Interviewer: Our target is a thioesterase superfamily protein from Bacteroidota: MPQSFNLEKLNKMCKNTMMEHLGIEFTEVSEGRLVAKMPIDERTIQPMKRLHGGATMALAESVGSAGSLTLVDPTKYAVLGVEISGSHVGATSGDFVIATGTIQHQGKTSHVWEIRVEDKNGKLISICRLTNRIIPIKSEK

The starting binder is a nanobody: QVQLVETGGGLVQPGGSLRLSCTASGFPAGVAIMTWYRQAPGKQRELVAVIVIVLDETNYTDSVRGRFTISRDNTKNMVYLQMNSLKPEDTAVYYCNVVLSNSWGQGTQVTVSS

The predicted pose of the binder on its target:
């Protein structure tokens, strides 16, 4: 049976990880879709005081990886990141960004997510794609 | 250095109980998913139970469901396997492991016999 995920479980997973350090918080979850926010502050800015592109990629990776966990039985399958790519196409003067992940391919052994990162006004900041490998937990020789 | 140490095995009669313990060390960032496997003589190692620690989600192979319980210590990197209603078919060496690890401990022998 598929397990039930909610925002409380998703945000509990952030404790004592990079996600907590960057202030990443999941705000919406539904079938094949996951939303998180991340602040633009001293944790996530680069030396010119703008949002760090790498922090944005960490946000995107977090959304897609957690998203895949909501689509598998985590007692039977592990989710491993394989590749992330992204284009940083906009800037914002706001104090947070919102990442919306949507599943694009849900295979037995791989998931592909699109992650759109926007400011509070809906301006596109980055567009990302994450490929995850879905691996059985069983020991294989 | 990774170490997996299993304890708590022994000889028990059918219908009896045992509690196995597993200590995993050498994981400075902690452990996310732990497993119990067993291997009977002449057979391949088989998965018995899984715990996804951060989610407190568990699962079991069908032959032990309802009889075995995997759990963990709240304050330690220890995982347990409570085995109730033991059957002769449960006789095996039991191993714990961390998911995707290729390191194995020596295991602990469980023998269910009259």

How does it sit?

Designer: Mostly against two target loops. Counting sequentially along each chain, without antibody numbering, binder I33, V50 and V99 gather around target I137, while framework residues Y37, L47 and W104 meet the stretch from there to S139. Binder V50, V52 and N59 touch target T75 on the other loop. CDR2 also reaches helical target residues K9 and M13, and binder L100 rests on target L80, in a strand. All the structures and outcomes here are computed predictions, not measurements.

Interviewer: What does V99L, in CDR3, do?

Designer: Predicted binding is improved, and this mutant becomes the incumbent, the design that further swaps build on. Leucine lies against target I137 as valine did, while binder V52 loses touch with target P74. The longer side chain may fit I137 better, though no new contact explains the gain.

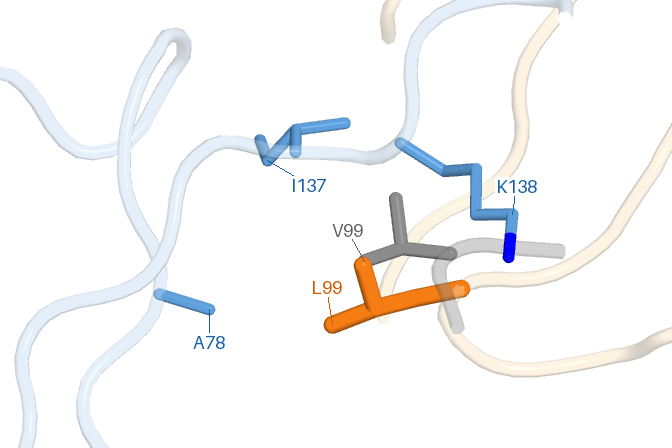
V99L near target A78, I137 and K138, with the old side chain gray, the new one orange and target residues blue. The close-ups each come from a single predicted structure, whose polar contacts are dashed; the text follows the consensus of the predictions, so the two can differ.

Interviewer: And L100Y, next door?

Designer: That mutant is predicted to bind more weakly. Tyrosine meets target A78 instead of L80. The framework gains contacts, but binder I33, L55 and E57 lose theirs with target I137, M13 and K9, respectively. The bulky ring seems to shift the whole binder, and leucine stays.

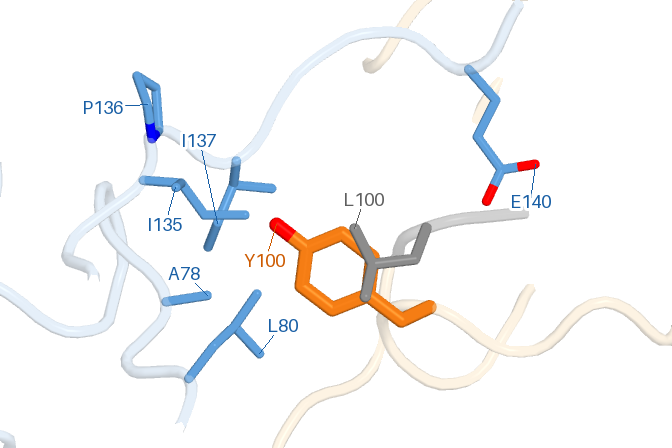
L100Y with target A78, L80, I135, I137 and E140.

Interviewer: What about N59H, in CDR2?

Designer: Predicted binding is sharply reduced. Asparagine sits against target T75 and hydrogen-bonds to it. With histidine, the binder cannot be placed reliably, so I can only infer that the ring fails to reproduce that fit.

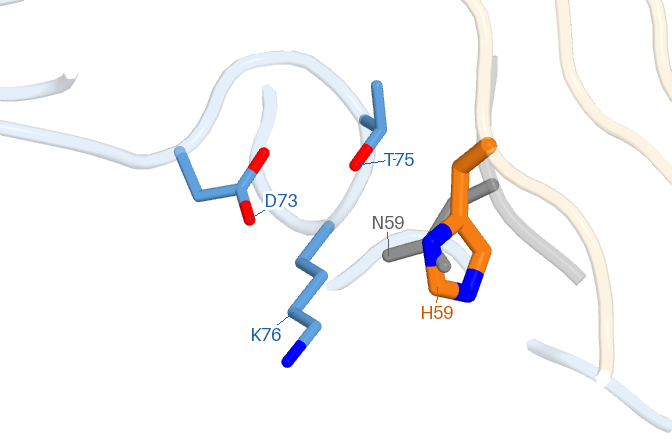
N59H beside target D73, T75 and K76.

Interviewer: How does L99M fare?

Designer: It reduces predicted binding. Methionine keeps target I137 and also reaches A78, so touching more residues is no guarantee of improvement. Leucine, which we keep, may benefit from being branched and less flexible.

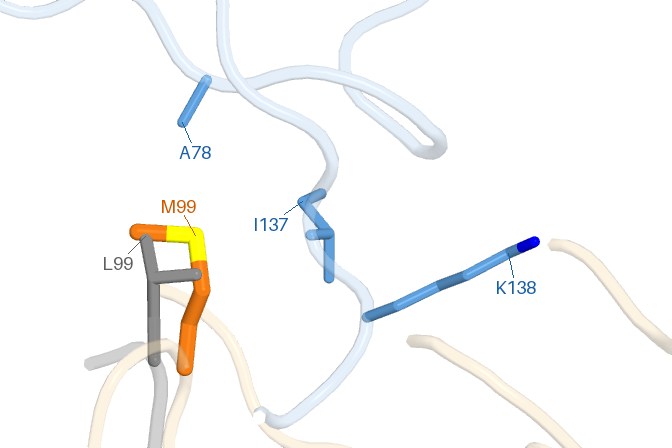
L99M near target A78, I137 and K138.

Interviewer: What happens with N59S?

Designer: Weaker binding is predicted. Serine still touches target T75 but loses the hydrogen bond, and binder V52 regaining target P74 does not compensate. Asparagine stays; it probably has the reach that serine lacks without histidine's bulk.

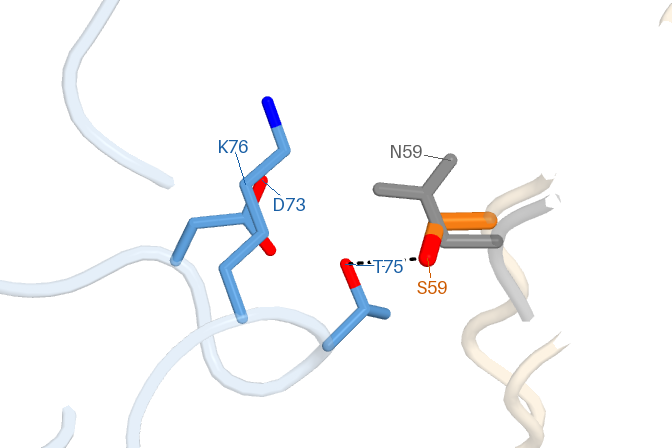
N59S beside target D73, T75 and K76.

Interviewer: And V50I, in CDR2?

Designer: Predicted binding falls steeply. The incumbent's valine nestles against target I137, whereas the mutant yields no dependable arrangement to inspect. Isoleucine adds just one carbon, which suggests there is very little spare room.

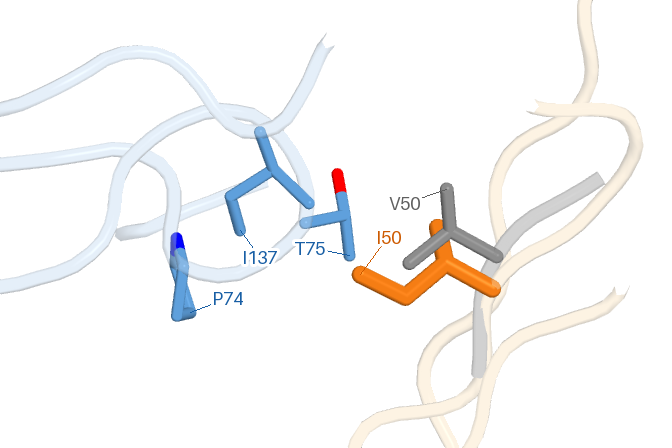
V50I among target P74, T75 and I137.

Interviewer: Further along that loop, what does V54Y do?

Designer: The mutant is predicted to bind more tightly and becomes the incumbent, carrying V99L too. Valine touched target M13; tyrosine keeps that contact and extends to L69. Its broad ring plausibly covers both hydrophobic helix residues where valine was too short.

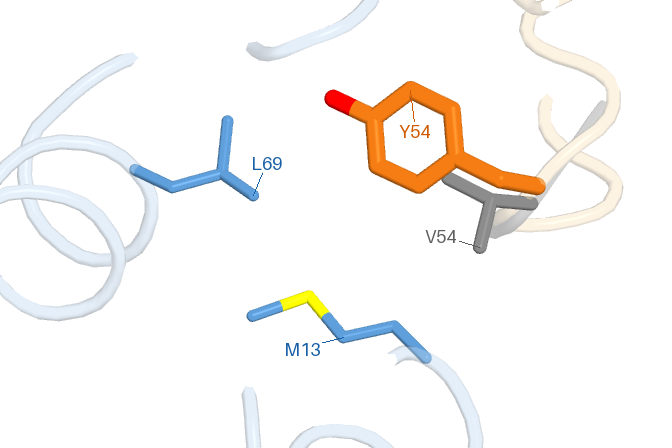
V54Y with target M13 and L69.

Interviewer: What about T58N, also in CDR2?

Designer: Predicted binding is essentially unchanged, so threonine remains. Either side chain only grazes target T75, which probably explains why exchanging these polar residues matters so little.

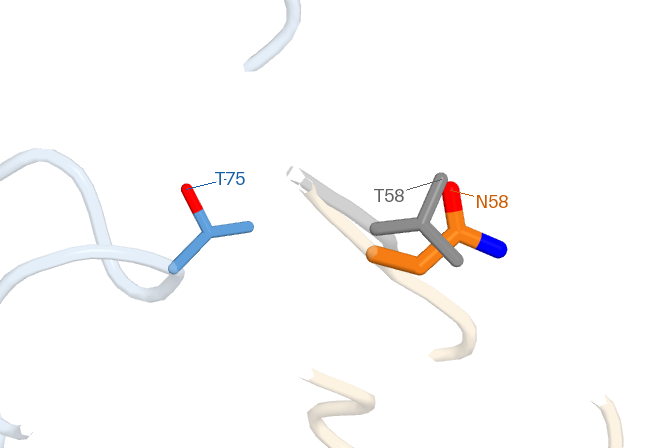
T58N beside target T75.

Interviewer: How does V52F, in the same loop, turn out?

Designer: It is predicted to bind far more weakly. Valine rests on target T75, and with phenylalanine no trustworthy placement emerges. The ring may be too large to sit against that target loop.

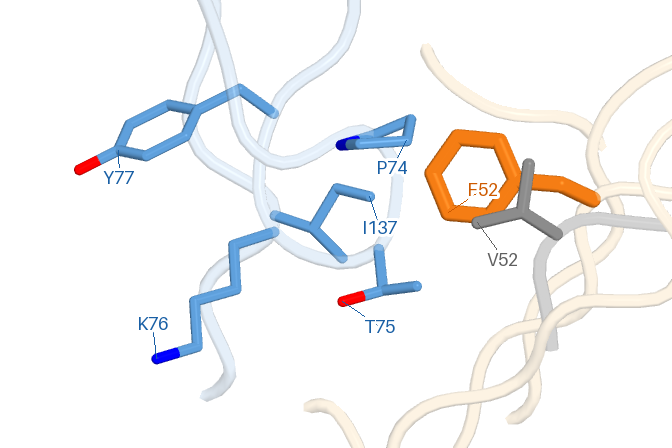
V52F with target P74, T75, K76, Y77 and I137.

Interviewer: And V52I?

Designer: Predicted binding is greatly reduced here too. Isoleucine touches target P74 as well as T75, and binder V50 regains T75. However, binder I33 comes off target I137, and binder L100 loses a contact with target I135. Both swaps suggest that extra bulk here disturbs the fit, so valine stays.

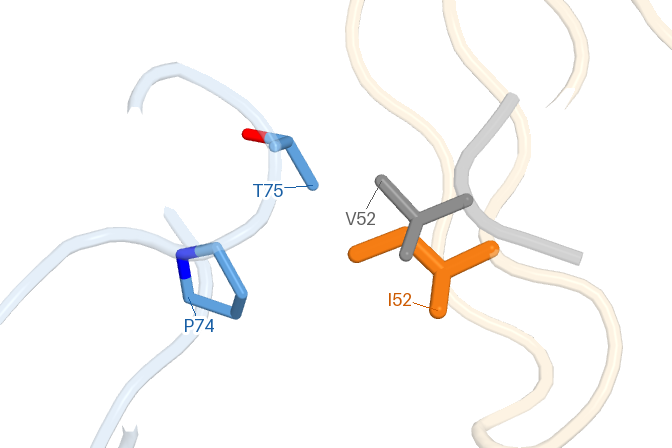
V52I against target P74 and T75.

Interviewer: What comes of E57L, in CDR2?

Designer: Tighter binding is predicted, and the swap joins V99L and V54Y in the incumbent. Glutamate formed a salt bridge with target K9; leucine gives that up and leans on T75. Salt bridges exposed to water often contribute little, so covering threonine's nonpolar surface may be the better trade.

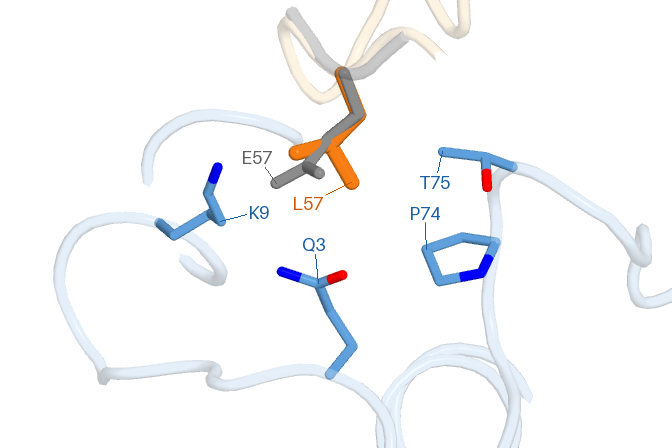
E57L with target Q3, K9, P74 and T75.

Interviewer: What does Y54G do?

Designer: It causes a large drop in predicted binding. Glycine scarcely reaches target M13 and loses L69, although binder L57 picks up target P74. This supports the idea that tyrosine helps by covering that patch, though glycine may also loosen the loop.

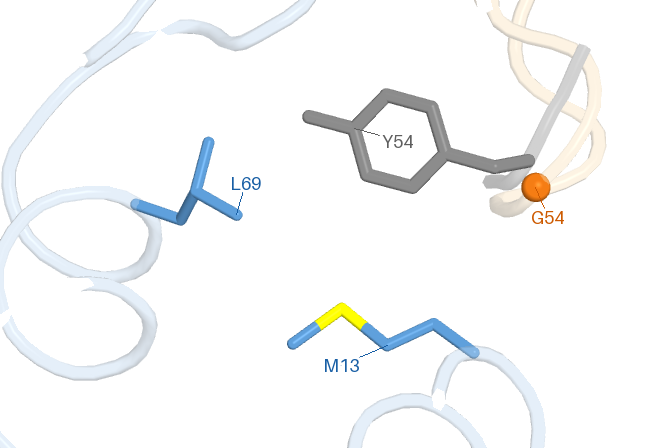
Y54G with target M13 and L69.

Interviewer: Back in CDR3, how about L100G?

Designer: Predicted binding is reduced. Without leucine's side chain on target L80, the position has no consistent partner, and binder L47 also slips off target K138. The lost hydrophobic contact is a likely cause.

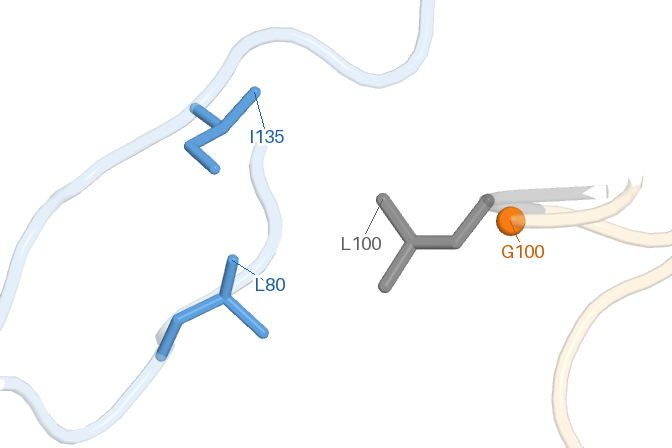
L100G near target L80 and I135.

Interviewer: And L100P?

Designer: Much weaker binding is predicted. Proline also abandons target L80, and binder L47, V50 and Y54 part from target K138, I137 and L69, respectively. Contacts gained with target P74 and S139 do not make up for it. Proline's constrained backbone may reshape CDR3 and tilt the binder.

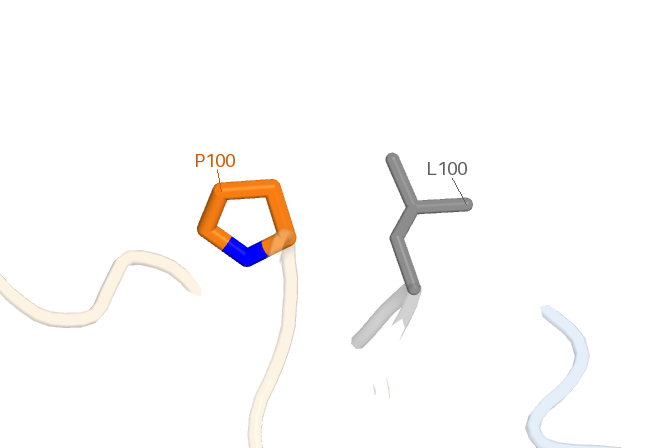
L100P, with the old binder laid onto the new pose.

Interviewer: What happens with L55I, in CDR2?

Designer: This mutant is predicted to bind more weakly. Isoleucine keeps leucine's contacts with target F5 and P74 and the backbone hydrogen bond to K9, but loses M13. The two are the same size, so branching closer to the backbone probably costs the necessary reach.

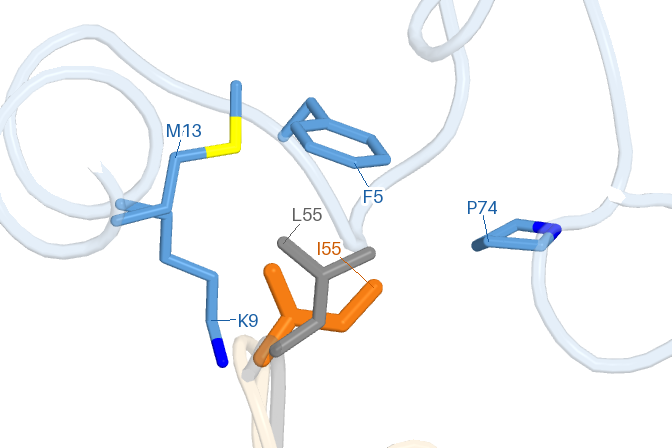
L55I among target F5, K9, M13 and P74.

Interviewer: Which design comes out best overall?

Designer: The incumbent with V54Y, E57L and V99L. It is predicted to bind far more tightly than the starting design, and its confidently modelled interface also includes a salt bridge from binder D56 to target K12. Its sequence is: QVQLVETGGGLVQPGGSLRLSCTASGFPAGVAIMTWYRQAPGKQRELVAVIVIYLDLTNYTDSVRGRFTISRDNTKNMVYLQMNSLKPEDTAVYYCNVLLSNSWGQGTQVTVSS

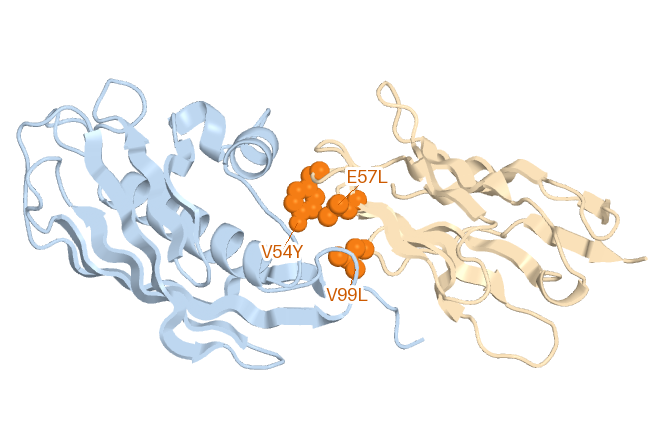
The whole final complex, with the target pale blue, the binder pale orange and side chains that differ from the start as orange spheres.

Interviewer: So what does this target want from a binder?

Designer: The predictions favor closely fitted, mostly hydrophobic side chains. On the helical side, that means tyrosine at binder position 54 to span target M13 and L69, and leucine at 55 to reach F5, M13 and P74. Around target T75, they favor valine at 52, leucine over glutamate at 57, and a hydrogen-bonding asparagine at 59. Target I137 is best served by valine at 50 and leucine at 99, and target L80 by leucine at 100.

They argue against enlarging the binder's valines at 50 and 52, stripping the side chain from 54 or 100, or putting tyrosine or proline at 100. Even among similar hydrophobic residues, shape counts: isoleucine at 55 and methionine at 99 both fall short of leucine in predicted binding.